# Side-chain replacements in an antibody Fv against a bacterial rhodanese domain

The surface covered by the binder was a largely helical patch, edged by loops, on a bacterial rhodanese domain-containing protein. It mixed hydrophobic, polar and charged side chains.

Target sequence: MIAKAKAAIKTVSAADVKAAIDNKEKAVILDVRDAGEYSAGHLPGAVNVSRGTLEFNIWSKVADQNAKIYVYCKTAGRSALATKTLNDLGYKNAVLMDAQFEDWIKANYPVER

Starting Fv: VH: EVQLQESGPSLVKPSQTLSLTCSVTGDAKKVPLVSWIRKFPGNKLEYMGYILRSGTTRYHPSLKSRISITRDTSKNQHYLQLSSVTTEDTATYYCANGGFDYWGEGTLVTVSA VL: DIVLTQSPATLSVTPGDSVSLSCRASQSVSNLLHWYQQKSHESPRLLIKYASQRVSGIPSRFSGSGSGTDFTLSINSVETEDFGMYFCQQIFSSPLTFGGGTKLEIK

Structure prediction before any mutation:
């Protein structure tokens, strides 16, 4: 299922997302981890919607279905499934950040709390 | 400008399969997710599961062995099948969108010999 | 499963009274809780989404508050059309669950 989901979605690297943040790209950074993980640290400007109820809650956080969305989670596999769900819901510009949150930390990229 | 309507038989015998249709009219693009919910005698509501426009489903764990939700995107119809019914499946059945702001009128299904 | 306990089960009031309906969750659901009204022979009507956001077209006398485990639906100056059932629903964790309801009835 994870490999099939990744084949059906668009992906970018953590460096691409970092560059997008640095360039102030008009995009939503979507953290699909649980709320505790988000509160402990997240990508700059990220909004949180747990992947467990993403299909019921995304509308409150991202009303524009045409919005560019960079999706990340603790693991790339979970993010791939979440990104596929968003595409199925009509968020066709949702793309996977194909990296773990730990990879972001190891790269010394900025973290918000 | 979006309407949901349930249809199907009002009486089903024990051990048979309950089959219902949810028809979406109006701006059906605004309903990428259709949920099935039932209300038992005594005002207990149960979320049964959903289907996405892509065909992806998620079911309540207690129903997983008996439930099937399918759809026909060309007809904007969504189908609920619940197998091996008992009198405990007597309820009013509703379909709703993912935001729960559009509901069908509901249809009472009685399971009786 | 997350259990939602609504209280009181029945609330008898006179039109013009102000009331509060309680919904308690067995664990935190953040703000991911909806409130519904259901009158006799009607489908549920979404009143408040995400604990406190009134749905377009819902009268301003309805309001929601709370987060985590304790949530309140308030109705300021109950009108005759407000009588019926009220349900809460959590959308925090699968399976999605509803409360047992509060019946608002005329005294």
């Amino acid at each position: 299922m994870i490999a099939k989901a990744k084949a059906a979605i668009k992906t970018v690297s953590a460096a691409d997302v970092k560059a997008a943040i640095d360039n102030k790209e008009k995009a939503v950074i979507l953290d699909v981890r649980d709320a505790g993980e988000y509160s402990a640290g997240h990508l700059p400007g990220a909004v949180n919607v747990s992947r467990g109820t993403l299909e019921f809650n995304i509308w409150s956080k991202v009303a524009d279905q045409n919005a560019k969305i960079y999706v990340y989670c603790k693991t790339a596999g979970r993010s791939a499934l979440a990104t596929k769900t968003l595409n199925d819901l009509g968020y066709k510009n949702a793309v996977l950040m194909d990296a773990q949150f730990e990879d972001w930390i190891k790269a010394n990229y900025p973290v918000e709390r | 400008e979006v309407q949901l309507q349930e249809s199907g038989p009002s009486l089903v015998k024990p051990s048979q399969t309950l089959s219902l249709t949810c028809s979406v009219t109006g701006d059906a693009k605004k309903v990428p997710l259709v949920s099935w919910i039932r209300k038992f005698p005594g005002n207990k509501l149960e979320y049964m599961g959903y289907i996405l426009r892509s065909g992806t489903t998620r079911y309540h764990p207690s129903l997983k062995s008996r439930i099937s939700i399918t759809r026909d995107t060309s007809k904007n119809q969504h189908y609920l099948q619940l197998s091996s019914v008992t009198t405990e499946d007597t309820a009013t059945y509703y379909c709703a969108n993912g935001g729960f702001d559009y509901w069908g009128e509901g249809t009472l299904v009685t399971v009786s010999a | 499963d997350i259990v939602l306990t609504q209280s009181p089960a029945t609330l008898s009031v006179t039109p013009g009274d102000s009331v509060s309906l309680s919904c308690r969750a067995s664990q935190s659901v953040s703000n991911l809780l909806h409130w519904y009204q259901q009158k006799s022979h009607e489908s549920p009507r979404l009143l408040i989404k995400y604990a406190s956001q009134r749905v377009s077209g819902i009268p301003s006398r309805f309001s929601g508050s709370g987060s985590g485990t304790d949530f309140t639906l308030s109705i300021n100056s109950v009108e005759t059309e407000d009588f019926g059932m009220y349900f809460c629903q959590q959308i925090f964790s699968s399976p999605l669950t509803f409360g047992g309801g509060t019946k608002l009835e005329i005294k």

All structures and binding outcomes were computed, and none was tested by experiment. Binder residues are marked HC (heavy chain) or LC (light chain) and numbered sequentially along each chain.

At the outset, HC L33, Y47, Y50 and F100 and LC I91 and L96 surrounded target F56. HC Y50 and R58 engaged target E55, and HC S54 hydrogen-bonded to target D88.

## Round 1

LC L32->S replaced a CDR-L1 leucine that lay against target N57. Computed binding went up, and the variant became the best design so far. The serine and the LC I91 backbone both hydrogen-bonded to N57, although HC Y47 lost contact with target F56. Supplying polar partners for the asparagine's amide probably explained the gain.

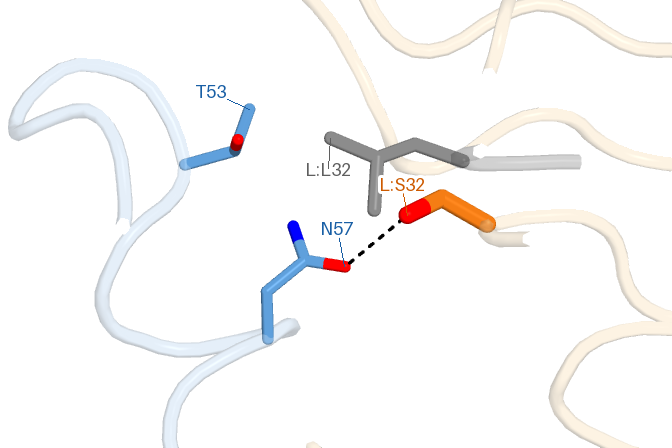
LC L32->S beside target T53 and N57, with the old side chain gray, the new one orange and target residues blue. Each close-up shows one of several predicted models, with close polar atoms joined by dashes; some don't hold up in repeat predictions, and the text doesn't count them.

## Round 2

HC L33->Y and R58->L were combined with LC S32->Y and Y50->F. On the target, HC L33 had touched E55, F56 and L89, while the other three had hydrogen-bonded to the G52 backbone, N57 and the F56 backbone, respectively. Computed binding fell steeply, with no reliable pose. Losing the arginine and the LC Y50 hydroxyl may have contributed, but no replacement was isolated.

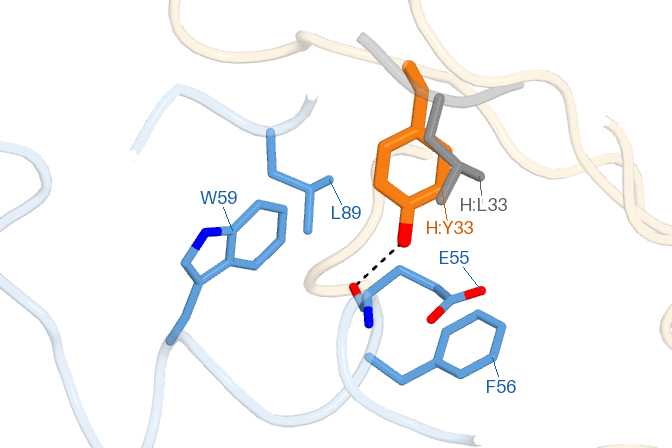
HC L33->Y with target E55, F56, W59 and L89.

## Round 3

HC F100->P accompanied LC S32->W, F92->D and S93->G. HC F100 had rested on target F56, LC S32 had bonded to target N57, and LC F92 (through its backbone) and S93 (faintly) had met target T53. The set was expected to reduce affinity greatly, and no dependable complex emerged. Removing an aromatic partner of F56 was one plausible cause.

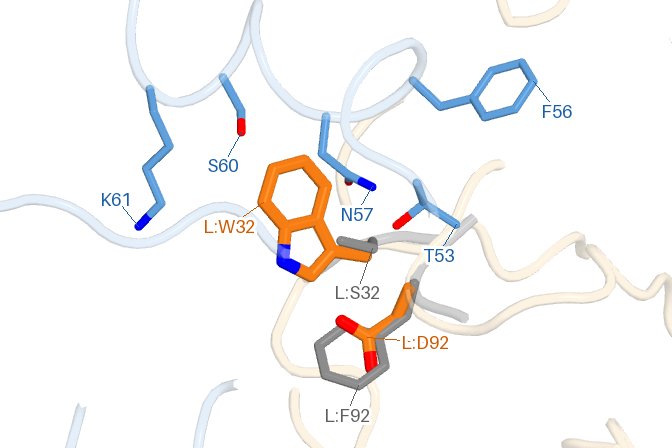
LC S32->W and F92->D, overlaid on the earlier pose, with target T53, F56 and N57.

## Round 4

HC F100->D and LC L96->I altered two neighbors of target F56, while LC F92->I and S93->E altered the pair beside target T53. Computed binding dropped sharply, leaving the pose uncertain. A carboxylate would be a poor partner for the F56 ring, though the other replacements could also have mattered.

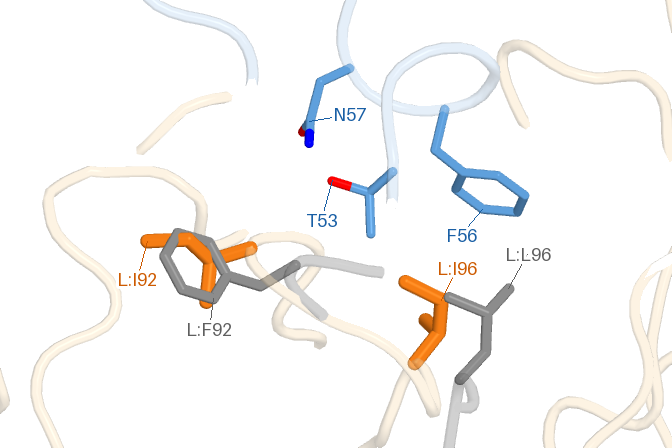
LC F92->I and L96->I near target T53, F56 and N57.

## Round 5

HC L52->F enlarged a CDR-H2 residue that only grazed target T85, D88 and L89. This was expected to reduce affinity. The ring settled against D88 and L89, but the HC S54 hydrogen bond to D88 and the HC P32 contact with L89 disappeared. The added bulk apparently displaced more useful interactions.

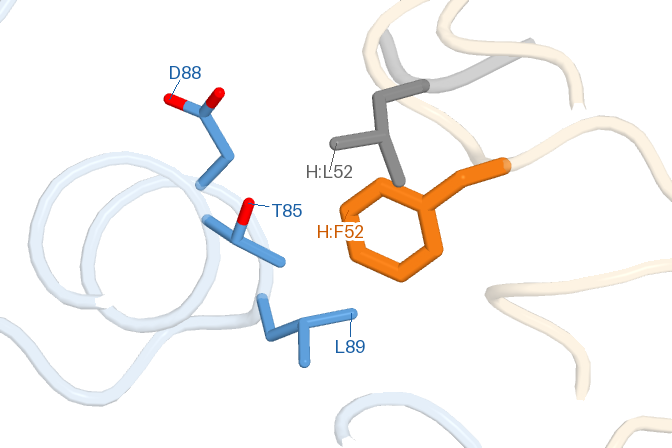
HC L52->F beside target T85, D88 and L89.

## Round 6

HC G98->A added a methyl group in CDR-H3, where glycine had brushed target F56. Computed binding was essentially unchanged, and the replacement was not kept. The alanine approached target E55, F56 and W59, seemingly too loosely to help.

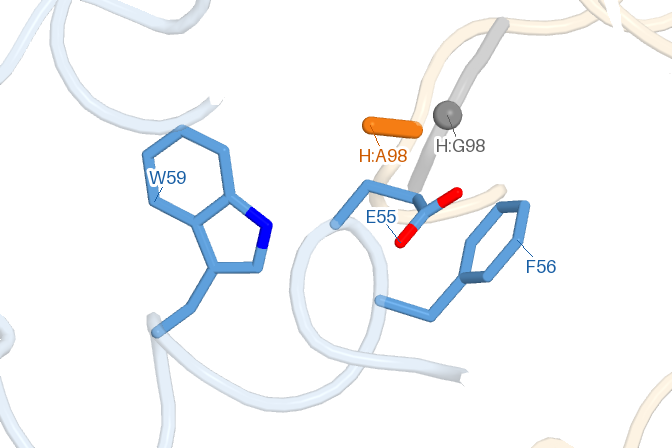
HC G98->A with target E55, F56 and W59.

## Round 7

HC P32->Y and G99->Q were made together with LC S32->Y and I91->T. HC P32 had touched target L89, whereas G99 had no stable contact. LC S32 and the I91 backbone had bonded to target N57, with the I91 side chain against target F56.

Computed binding went up, and all four were carried forward. HC Y32 covered target L89 and G90, HC Q99 reached target W59, and HC Y47 regained F56. LC Y32 lay against N57, while LC T91 kept the earlier contacts and added a side-chain hydrogen bond to N57 and a backbone bond to target T53. Broader coverage and the threonine hydroxyl were likely contributors, though their shares could not be separated.

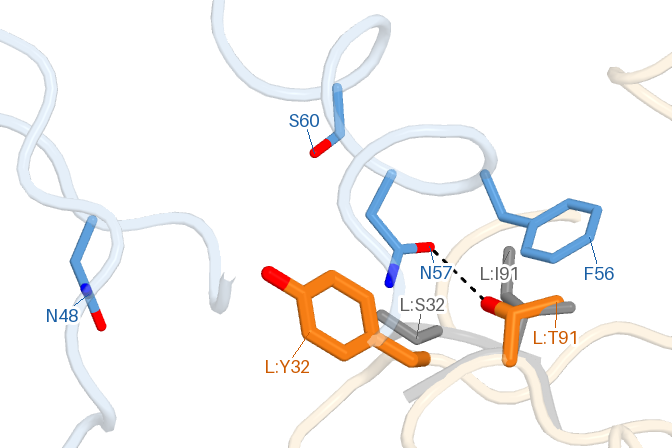
LC I91->T and S32->Y near target F56, N57 and S60.

## Round 8

HC L33->E placed an acid where CDR-H1 had contacted target E55 and F56. Computed binding went down. The glutamate touched only E55, and hydrogen bonds from LC Y50 to the F56 backbone and from the LC F92 backbone to target T53 were lost. Repulsion from E55 and weaker hydrophobic packing offered a likely explanation.

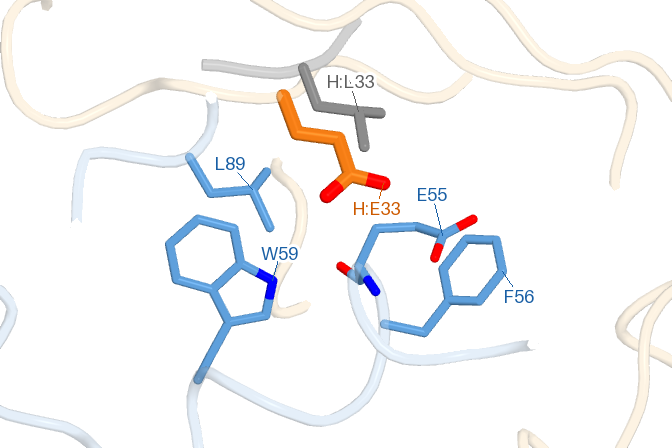
HC L33->E with target E55, F56, W59 and L89.

## Round 9

HC G98->A was tried again, the glycine still barely reaching target F56. This time it was expected to enhance affinity, and it joined the best design so far. The methyl group packed against target W59, and LC Y50 exchanged its bond to the F56 backbone for one to target S60. LC T91 lost contact with F56, and LC F92 remained short of the bond to target T53 that it had held in the parent design. The round 7 replacements had probably positioned the loop so that alanine could reach the tryptophan.

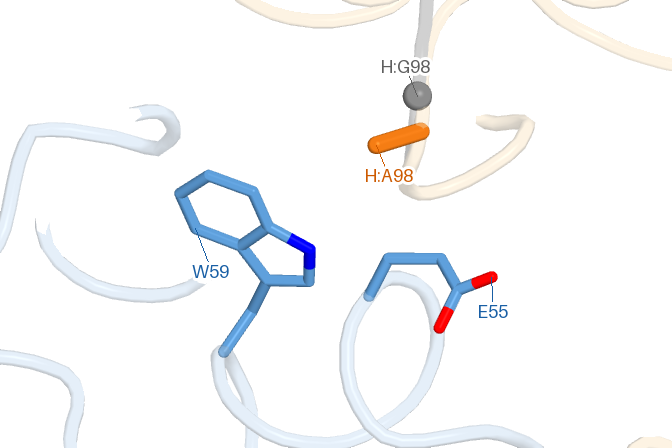
HC G98->A beside target E55 and W59.

## Round 10

HC L52->N put an amide in place of the leucine skimming target D88 and L89. A large reduction in affinity was expected. The asparagine only grazed D88. HC S54 no longer packed on D88, nor HC A98 on target W59, and LC Y50 bonded to the target F56 backbone instead of N57. Taken with round 5, this suggested that leucine's size and hydrophobicity helped seat the binder despite its light contact.

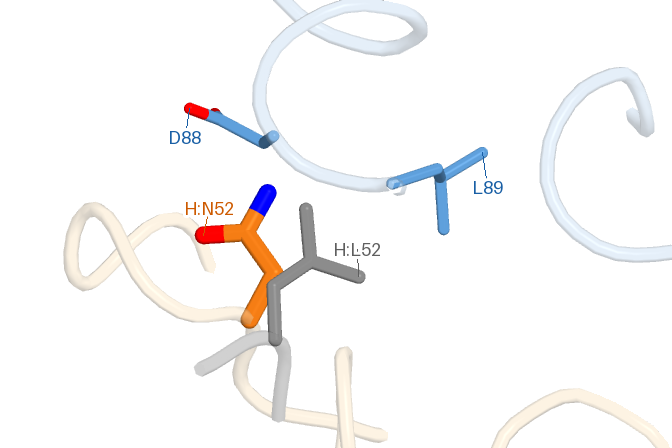
HC L52->N beside target D88 and L89.

## Round 11

HC Y32->Q, L33->N, T56->N and A98->S were introduced together. On the target, Y32 had covered W59, L89 and G90, L33 had touched E55, T56 had brushed D88, and A98 had met W59. Computed binding went far down, and the binder could not be placed reliably. Small or flexible polar groups probably suited the W59 and L89 surface poorly.

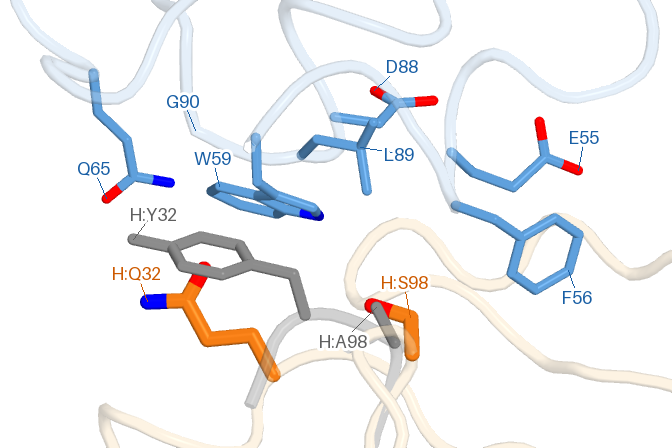
HC Y32->Q and A98->S near target W59, L89 and G90.

## Round 12

HC S35->E, L52->I and T56->H and LC S93->G changed residues that lightly touched the target at F56, D88 and L89, D88, and T53, respectively. Together they were expected to reduce affinity severely, and no trustworthy pose was found. Such faint contacts did not explain the loss, although burying a charge near F56 may have been costly.

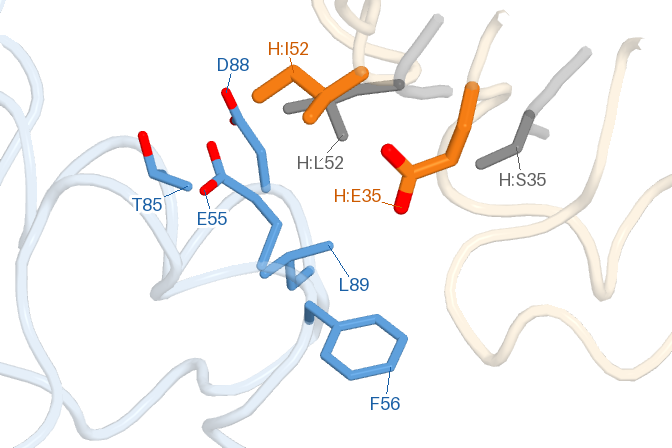
HC L52->I and S35->E with target E55, F56, D88 and L89.

## Round 13

LC Y32->R replaced the ring lying against target N57. Computed binding went down markedly. Arginine still touched N57, but LC Y50 lost its hydrogen bonds to target N57 and S60. Restored contacts of LC Y50 and T91 with target F56, and of LC F92 with target T53, did not compensate. The long, charged side chain may have disturbed the neighboring polar network.

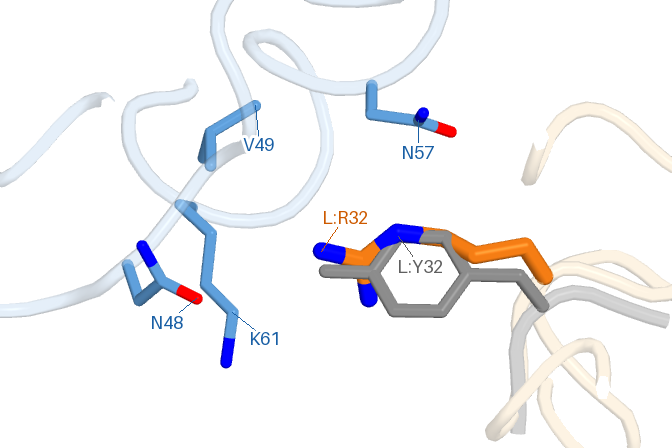
LC Y32->R near target N57 and K61.

## Round 14

HC Y50->I, T56->I and F100->L were combined with LC S93->M. HC Y50 had bonded to target E55 and packed on E55 and F56, and HC F100 had also met F56. HC T56 and LC S93 had grazed target D88 and T53, respectively.

The variant was expected to reduce affinity substantially. HC I50 scarcely reached E55, L100 made no lasting contact, and I56 brushed target M1 and L81, while LC M93 stayed near T53. HC Y32 left target L89 and G90, and HC A98 left target W59, despite new contacts from HC R53 and LC Y50 and T91. Losing both aromatic rings probably let the binder shift.

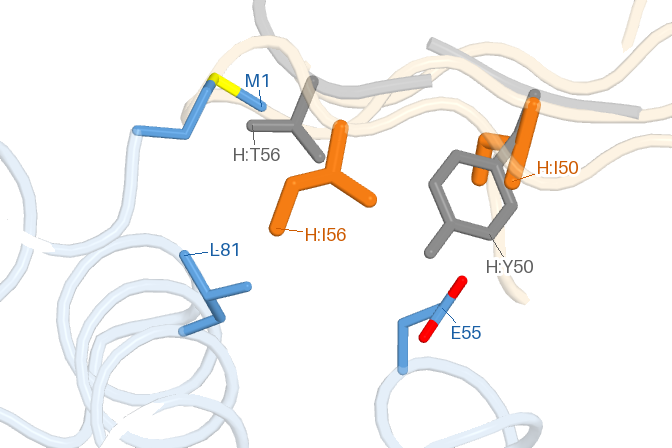
HC Y50->I and T56->I with target M1, E55 and L81, the old binder overlaid on the new pose.

## Round 15

HC Y50->K and S54->P were paired with LC Y50->F and L96->Y. On the target, the first three had hydrogen-bonded to E55, to D88, and to N57 and S60, respectively, while LC L96 had packed on F56. Computed binding plunged, with no credible pose. The removal of three bonding hydroxyls was a plausible cause, as was crowding at F56.

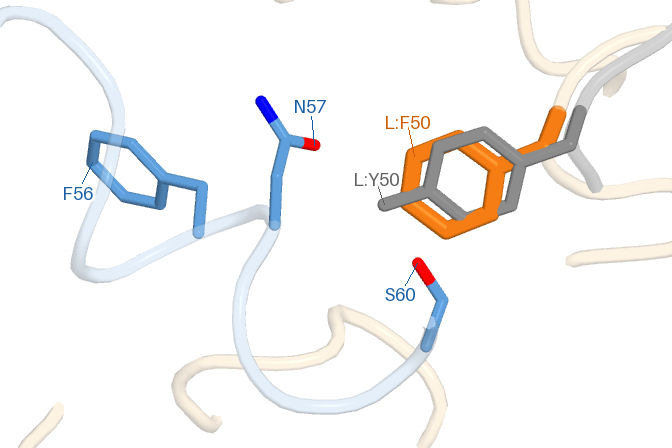
LC Y50->F, overlaid on the earlier pose, with target F56, N57 and S60.

## The resulting design

The round 9 design was best overall, with a confidently modelled interface and computed binding far above the start. It carried HC P32->Y, G98->A and G99->Q and LC L32->Y and I91->T.

Final Fv: VH: EVQLQESGPSLVKPSQTLSLTCSVTGDAKKVYLVSWIRKFPGNKLEYMGYILRSGTTRYHPSLKSRISITRDTSKNQHYLQLSSVTTEDTATYYCANAQFDYWGEGTLVTVSA VL: DIVLTQSPATLSVTPGDSVSLSCRASQSVSNYLHWYQQKSHESPRLLIKYASQRVSGIPSRFSGSGSGTDFTLSINSVETEDFGMYFCQQTFSSPLTFGGGTKLEIK

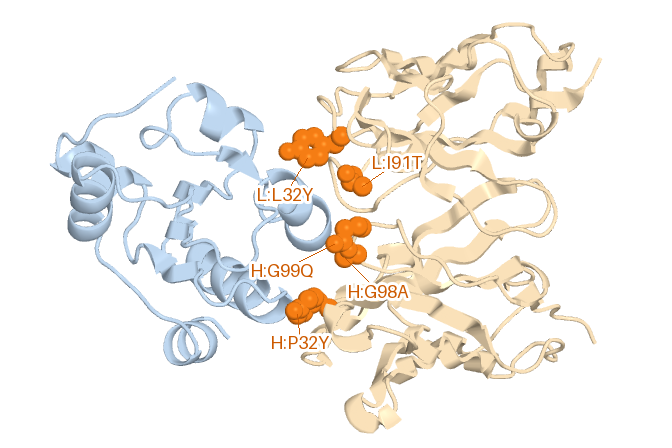
The final complex, with the target pale blue, the binder pale orange and side chains differing from the start as orange spheres.

## What the predictions favored

The predictions favored enclosing target F56 with aromatic HC Y47, Y50 and F100 and aliphatic LC L96, with uncharged HC L33 beside target E55. Around this core, they favored polar partners: HC Y50 and R58 for target E55, HC S54 for target D88, and LC Y50 and T91 for target N57, with LC Y50 also reaching target S60. The target's W59 and L89 edge was best covered by the ring of HC Y32, with HC Q99 and the small HC A98 against W59.

Single replacements argued against an acid at HC 33, arginine at LC 32, and a bulkier or polar substitute for HC L52. Stripping aromatic rings or hydroxyls from the interface also appeared unfavorable, although that evidence came only from combined replacements.